# A nanobody against a bacterial HPt domain

A helical histidine, bordered by nonpolar side chains, marked the binding site on this bacterial HPt domain-containing protein. All structures and binding effects described here came from calculation rather than experiment.

Target sequence: MSNLAACDYSEAMQRVGGDFALLSQVLVIFLDEMPKMKVAIRKNAEEGNSRLLWNESHKMKGAAGHFGGAELVHILEQIEACAKKDDFPAVIGLLTSLTQAVERFKACVSQWQNTPGNTVIV

Starting nanobody: QVQLQESGGGLVQAGESLRLSCAASGGTSSIYLMGWFRQAPGKEREFVASINSRGIPTYAMDFVKGRFTISRDNSKNTLYLQMNSLKPEDTAVYYCAATDGIGFRLSEEDADYWGQGTQVTVSS

Computed backbone of the complex, before any changes:
Amino acid sequence: MSNLAACDYSEAMQRVGGDFALLSQVLVIFLDEMPKMKVAIRKNAEEGNSRLLWNESHKMKGAAGHFGGAELVHILEQIEACAKKDDFPAVIGLLTSLTQAVERFKACVSQWQNTPGNTVIV
Amino acid sequence: QVQLQESGGGLVQAGESLRLSCAASGGTSSIYLMGWFRQAPGKEREFVASINSRGIPTYAMDFVKGRFTISRDNSKNTLYLQMNSLKPEDTAVYYCAATDGIGFRLSEEDADYWGQGTQVTVSS
């Protein structure tokens, strides 16, 4: 069980300078892109394409970090490290953890609708 | 590899308008953020505006937003900057930049691709 945050509203709001409308709009984009990023990570690991695997994992990690997604960042750092070593079976072994972290991230950010003054995030 | 080419710069009088364009080519399907930076003589390069793949813009300052409008045509892979009511202080080299990273606005450090720049000169 990870002690890392699934998301962090205060950190995310600080990064956008208090602009919740911008935060919400970019969050929707990230949520829409996450399934494609996961598919790309699996595909590149299965095909043994370490450069594209690292690139896709790095991109997802950067996006997650904007929302304080420390758990996602940690798992994606592990995937990046495995990609650098061409350890594709290890990446495949991390995909269940990645999927679980994605679901906890989604659950976490969905709670941001309960912050006073905010609109519903879907 | 993504390549960016600016156009539309030139010499104009204060109060006039210019429209800058930036054509993107080479692997452009993954570009998430595109934007404009400018560098006046003797000054550091500064953020002007960026726009994401969904057409959501971010501007550096309110008065820039009121005079400048960023837009993007994904079907043509082209970024635009409409600059109205130009002032001598808008004189600068304007650079197009882009990244495929998801973020809130384009930062200079996160930009993966840069154009060569186009000169805008506004005389009084």

Numbering runs sequentially along each chain. Every mutation was made in the nanobody, on the best version so far (the working design), and contact partners belong to the target unless stated otherwise.

## Mutant 1: p.Phe104Ile

The nanobody's Phe104, in CDR3, lay against Val16, Leu22, Leu23, Val26, His66 and Phe67. With isoleucine there, computed binding went down. Leu23 and Phe67 fell out of reach, and the nanobody's Ile102 lost its backbone hydrogen bond to His66. The smaller side chain probably underfilled this hydrophobic patch.

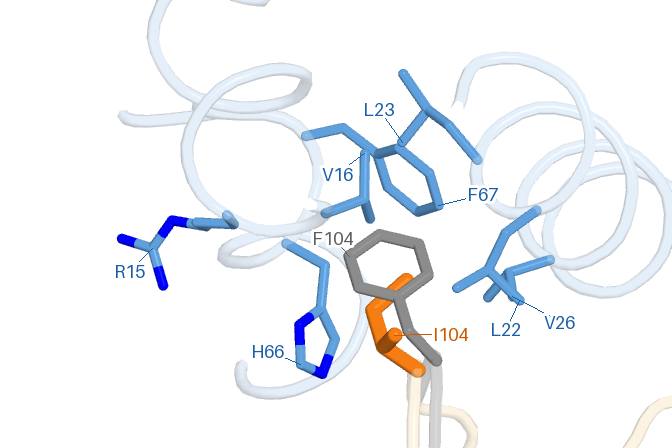
Close-up of p.Phe104Ile near Leu23 and Phe67, with the old side chain gray, the new one orange and target residues blue. In every panel, a dashed line is a polar contact in that particular model; a bond that most other predictions lack is treated as absent in the text.

## Mutant 2: p.Asp100Asn

Asp100 in CDR3 rested against Lys59. Removing its charge left computed binding about level, and aspartate stayed. Asparagine only grazed Lys59, while the nanobody's Tyr32 left Ile29 for Lys59 and a hydrogen bond with Glu33, perhaps compensating.

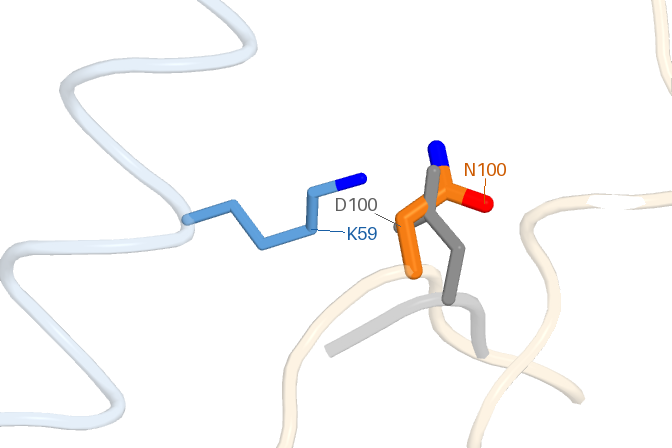
Position 100 with p.Asp100Asn, beside Lys59.

## Mutant 3: p.Ile102Asn

Ile102 in CDR3 nestled among Phe30, Glu33, Met37 and Ala63, its backbone bonded to His66. Asparagine was strongly disfavored by the calculation. No reliable pose emerged, plausibly because a polar amide is costly to bury in largely nonpolar surroundings.

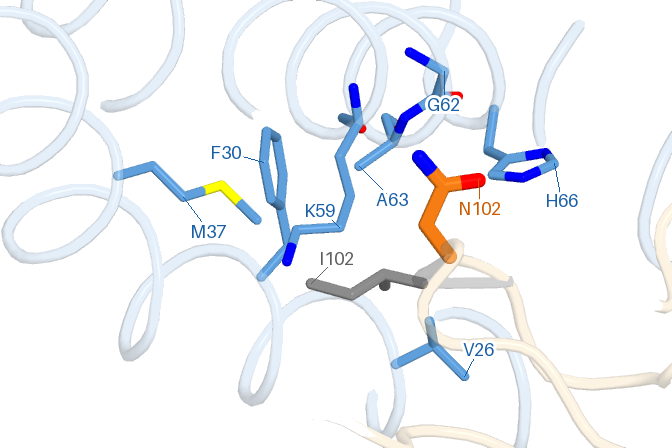
The p.Ile102Asn mutant laid onto the earlier pose, near Phe30, Met37 and Ala63.

## Mutant 4: p.Phe104His

Histidine replaced the phenyl ring covering the patch around Leu23 and Phe67. The predicted effect was sharply negative, and the complex could not be modelled with confidence. A smaller, polar ring apparently made a poor substitute.

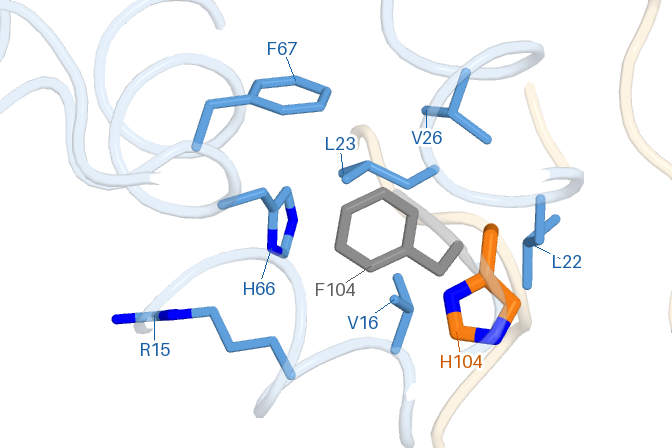
The p.Phe104His mutant overlaid on the earlier pose, by Leu23, His66 and Phe67.

## Mutant 5: p.Gly103Tyr

Gly103 in CDR3 only brushed Val26 and His66. Tyrosine was essentially neutral in the calculation and was not kept. Its ring met Gly62 and His66, but the nanobody's Ile102 lost its Ala63 contact and backbone hydrogen bond, so gains and losses may have cancelled.

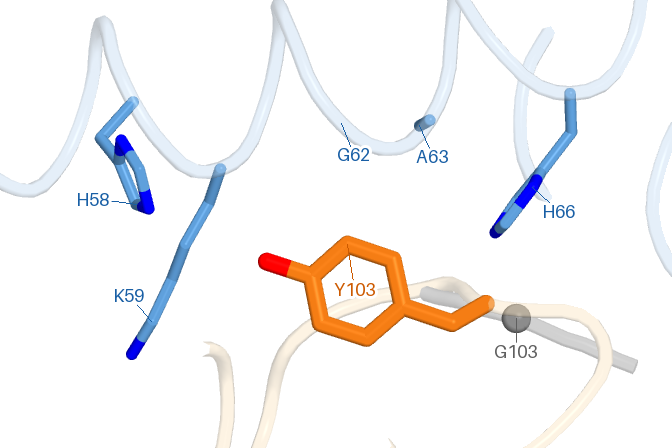
Position 103 with p.Gly103Tyr, alongside Gly62 and His66.

## Mutant 6: p.Gly103Asp and p.Phe104Leu

Both the glycine skirting His66 and the phenylalanine in the hydrophobic patch were replaced. The pair lowered computed binding. Asp103 hydrogen-bonded to His66, but Leu104 reached only Val16, Leu22 and Val26. Lost packing was a likely cause, although this mutant could not separate the two effects.

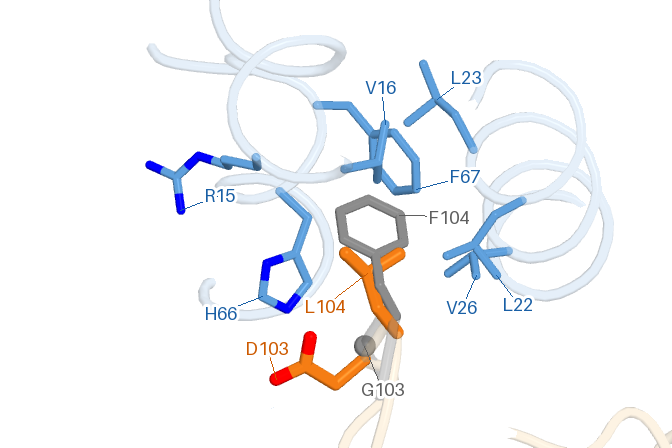
The pair p.Gly103Asp and p.Phe104Leu near Val16, Val26 and His66.

## Mutant 7: p.Ile56Tyr

Ile56 in CDR2 touched only Gln25. Tyrosine was favored by the calculation and entered the working design. It retained Gln25, added Ala21 and Leu22, and hydrogen-bonded to Asp19. A ring tipped with a hydroxyl seemed suited to a nonpolar surface ending in a carboxylate.

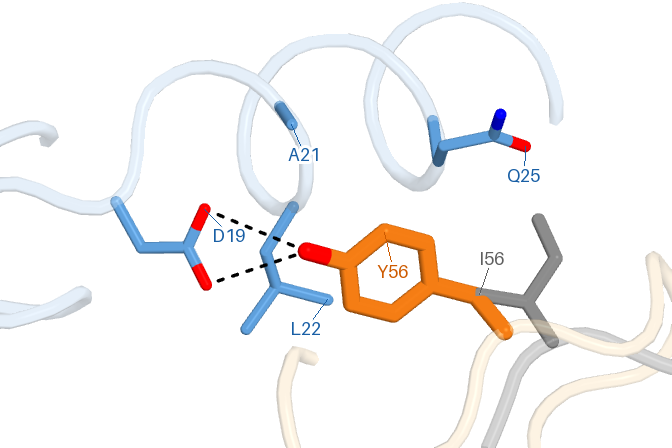
Position 56 with p.Ile56Tyr, facing Asp19, Ala21, Leu22 and Gln25.

## Mutant 8: p.Gly103Asn

Gly103, still making little contact with Val26 and His66, became asparagine. Computed binding went up, and the mutation was carried forward. Asn103 leaned on His66, while the nanobody's Arg54 gained packing against Gln25 and Val28. A modest side chain may have added contact without displacing its neighbors.

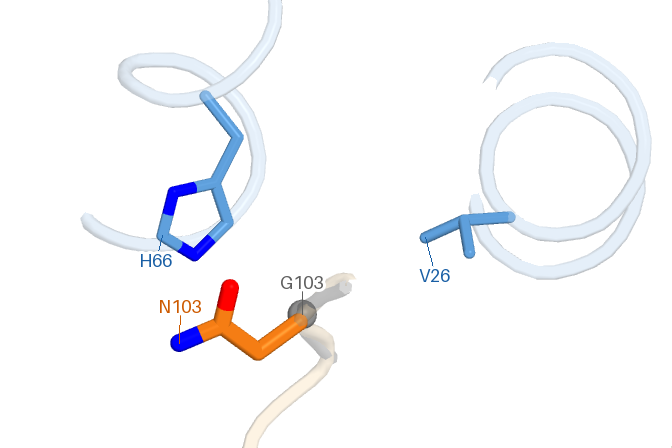
Position 103 with p.Gly103Asn, near Val26 and His66.

## Mutant 9: p.Tyr56Leu and p.Phe104Trp

Tyr56 spanned Asp19 to Gln25, and Phe104 covered its patch, here including Arg15. Replacing both had a strongly negative predicted effect. Leu56 kept only Gln25, whereas Trp104 retained every partner except Arg15. The nanobody's Arg54 left Gln25 and Val28 for salt bridges with Asp32 and Glu33. Losing tyrosine probably mattered, but tryptophan's bulk may also have contributed.

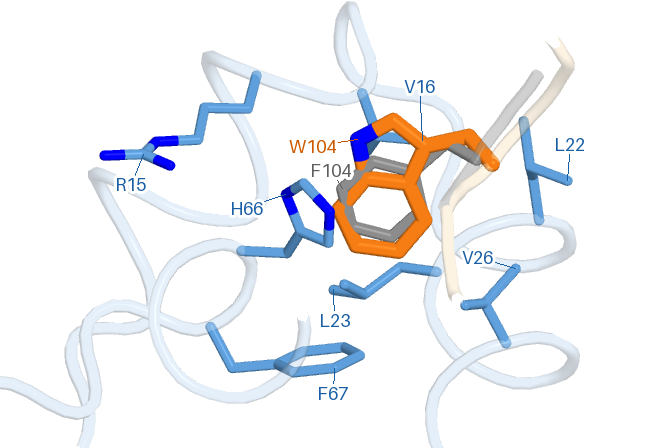
The p.Phe104Trp mutation amid Arg15, Leu23 and Phe67.

## Mutant 10: p.Ser30Glu and p.Tyr56Trp

Ser30 in CDR1 scarcely reached Lys59, while Tyr56 bonded to Asp19. The calculation disfavored the double mutant. Glu30 approached the like-charged Glu56 of the target, and Trp56 lost Asp19 and Leu22. Elsewhere in the nanobody, Arg54 exchanged Gln25 and Val28 for an Asp32 salt bridge, and Asp100 paired with Lys59. Repulsion, lost contacts or both could have been responsible.

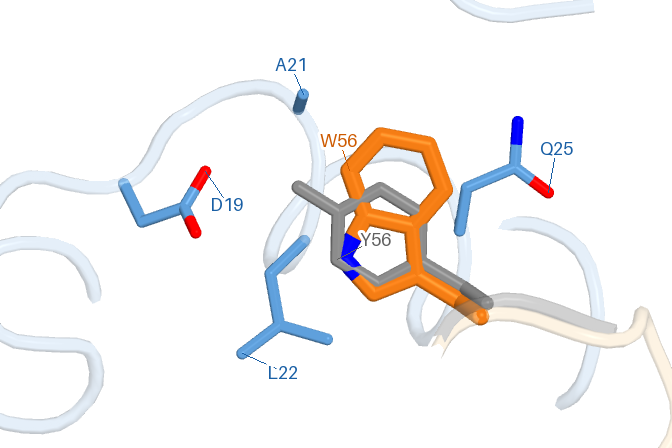
The p.Tyr56Trp mutation beside Asp19, Ala21, Leu22 and Gln25.

## Mutant 11: p.Gly101Pro

Gly101 in CDR3 made only glancing contact with Lys59. Proline sent computed binding steeply down and left no trustworthy pose. Contacts did not explain this, but proline's rigid backbone may have prevented the loop shape that positioned the nanobody's Ile102 and Phe104.

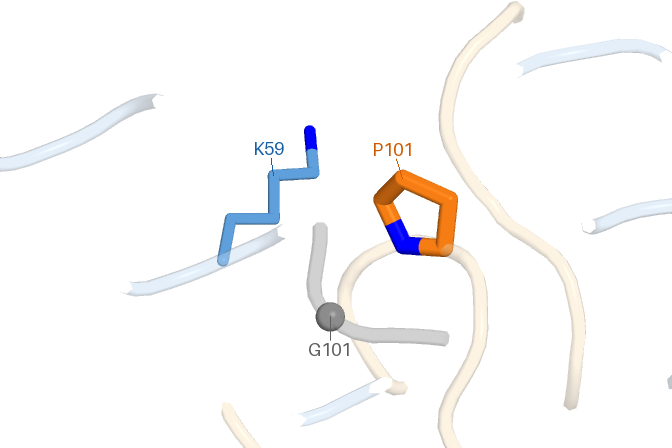
The p.Gly101Pro mutant placed on the earlier pose, near Lys59.

## Mutant 12: p.Tyr32Thr and p.Ser53Arg

Tyr32 in CDR1 touched Ile29 and hydrogen-bonded to Glu33, while Ser53 in CDR2 hardly met Ile29. The predicted effect was positive, and both mutations joined the working design. Thr32 and Arg53 each contacted Ile29 and Glu33, and the arginine formed a salt bridge with Glu33 despite nearby Lys36. The nanobody's Asp100 also paired with Lys59. Threonine may have made room for arginine, but neither was tested alone.

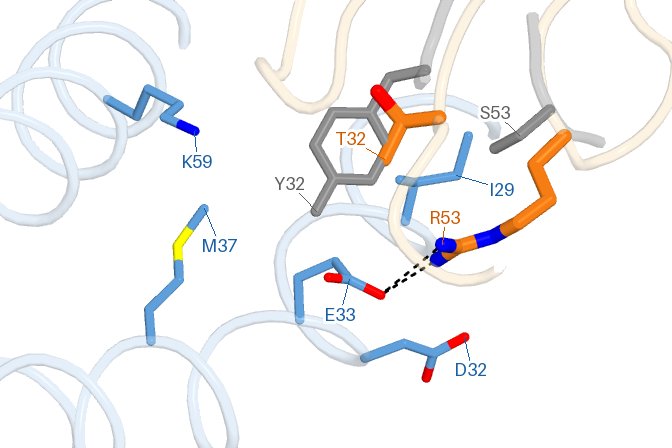
The pair p.Tyr32Thr and p.Ser53Arg around Ile29 and Glu33.

## Mutant 13: p.Arg54Tyr

Arg54 in CDR2 lay along Gln25, Val28 and Ile29, hydrogen-bonding to Gln25. The calculation heavily disfavored tyrosine. The ring kept that packing and bonded to Asp32 instead, while the nanobody's Arg53 stopped packing against Glu33. These shifts hardly explained so large a drop; losing a positive charge near Asp32 and Glu33 may have contributed.

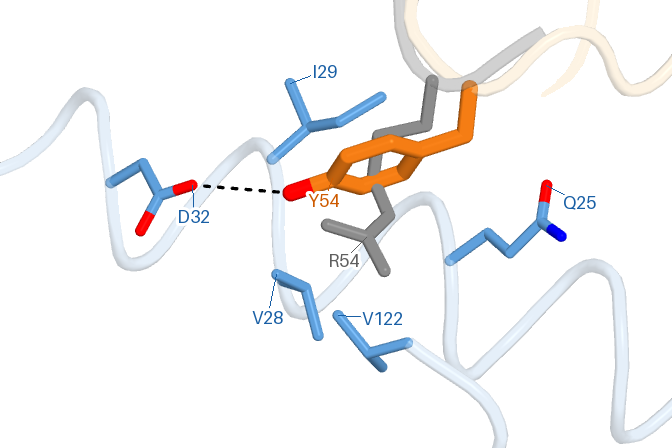
Position 54 with p.Arg54Tyr, by Gln25, Val28, Ile29 and Asp32.

## Mutant 14: p.Tyr56Val

Valine replaced the tyrosine that reached Asp19, Ala21, Leu22 and Gln25. Computed binding fell. Only Leu22 and Gln25 remained in contact, presumably because valine was too short and had no hydroxyl.

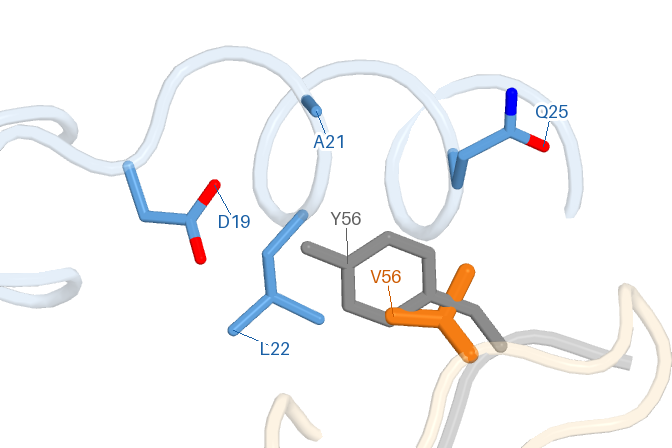
Position 56 with p.Tyr56Val, opposite Asp19, Leu22 and Gln25.

## Mutant 15: p.Tyr56Ile

The same tyrosine, with its bond to Asp19, reverted to the starting isoleucine. The predicted effect was negative. Like valine, isoleucine touched just Leu22 and Gln25, suggesting that an extra carbon could not replace the ring and hydroxyl.

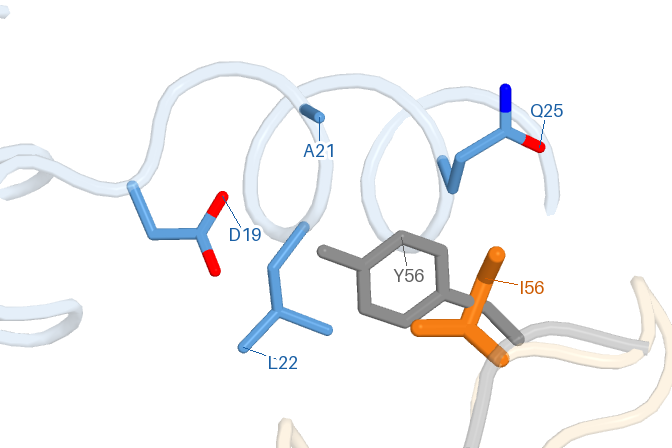
Position 56 with p.Tyr56Ile, near Asp19, Ala21 and Gln25.

## Mutant 16: p.Arg53His and p.Arg54Lys

Arg53 held the Glu33 salt bridge, and Arg54 the Gln25 hydrogen bond. Exchanging both cut computed binding sharply. His53 and Lys54 each touched only Ile29, which the nanobody's Thr32 no longer reached. Arginine's length and hydrogen-bonding guanidinium probably mattered, though the share of each position was unresolved.

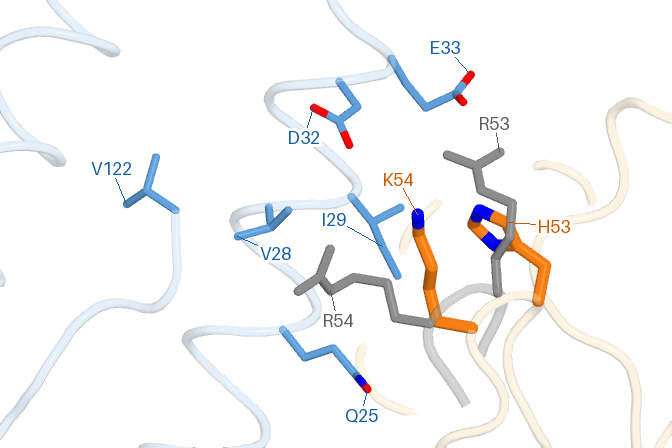
The pair p.Arg53His and p.Arg54Lys near Gln25, Ile29 and Glu33.

## Mutant 17: p.Asp100Gln and p.Asn103Gln

Asp100 formed a salt bridge with Lys59, and Asn103 by now both touched and hydrogen-bonded to His66. Two glutamines made little predicted difference and were not adopted. Gln100 largely lost Lys59, while Gln103 kept the His66 bond, suggesting that the salt bridge was dispensable.

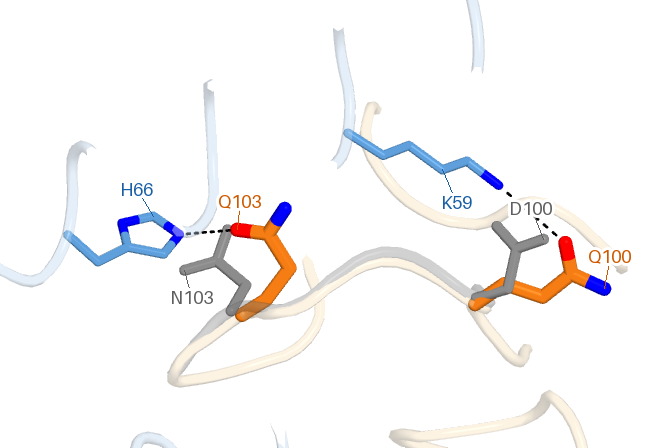
The pair p.Asp100Gln and p.Asn103Gln with Lys59 and His66.

## Mutant 18: p.Phe104Leu

Phe104, still spanning the patch from Val16 to Phe67, became leucine, this time alone. The mutant was disfavored by the calculation. Leu104 missed Leu22, Leu23 and Phe67, and the nanobody's Asn103 lost its His66 hydrogen bond. Hydrophobicity without the ring's breadth again seemed insufficient.

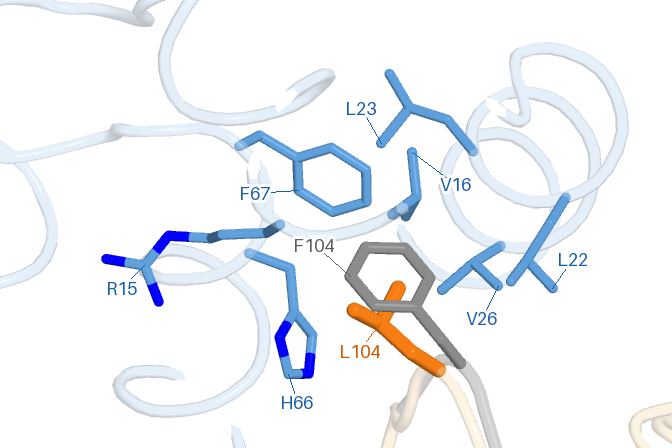
Position 104 with p.Phe104Leu, among Leu22, Leu23 and Phe67.

## What the target wanted

Mutant 12 was the best design overall, carrying p.Tyr32Thr, p.Ser53Arg, p.Ile56Tyr and p.Gly103Asn. Its predicted binding was far better than that of the starting nanobody, and its interface was modelled with confidence.

Final nanobody: QVQLQESGGGLVQAGESLRLSCAASGGTSSITLMGWFRQAPGKEREFVASINRRGYPTYAMDFVKGRFTISRDNSKNTLYLQMNSLKPEDTAVYYCAATDGINFRLSEEDADYWGQGTQVTVSS

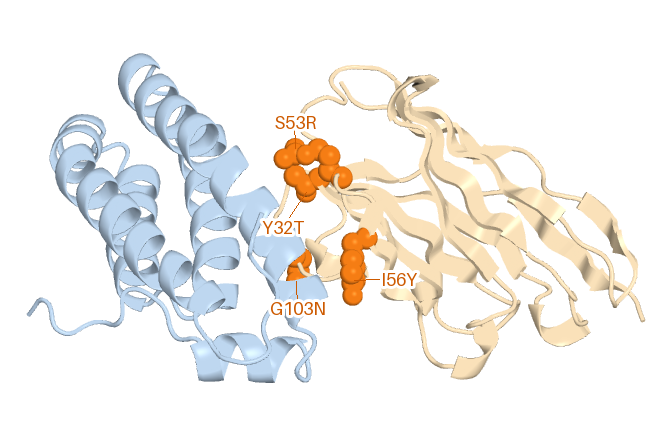
The final complex, with the target pale blue, the nanobody pale orange and the mutated side chains as orange spheres.

The predictions favored two hydrophobic anchors in CDR3: isoleucine at 102 against the target's Phe30, Met37 and Ala63, and phenylalanine at 104 across the patch from Val16 to Phe67. Between them, an amide at 103 suited His66, while the charge at 100 appeared optional. In CDR2, they favored tyrosine at 56, reaching Asp19, and arginines at 53 and 54, facing Glu33 and Gln25, with Arg53 accompanied by threonine at 32.

They argued against polar anchors, aliphatic replacements at 56 or 104, proline at 101 and loss of the arginines. Tryptophan at 56 or 104 and glutamate at 30 were also suspect, although each appeared only in a disfavored pair.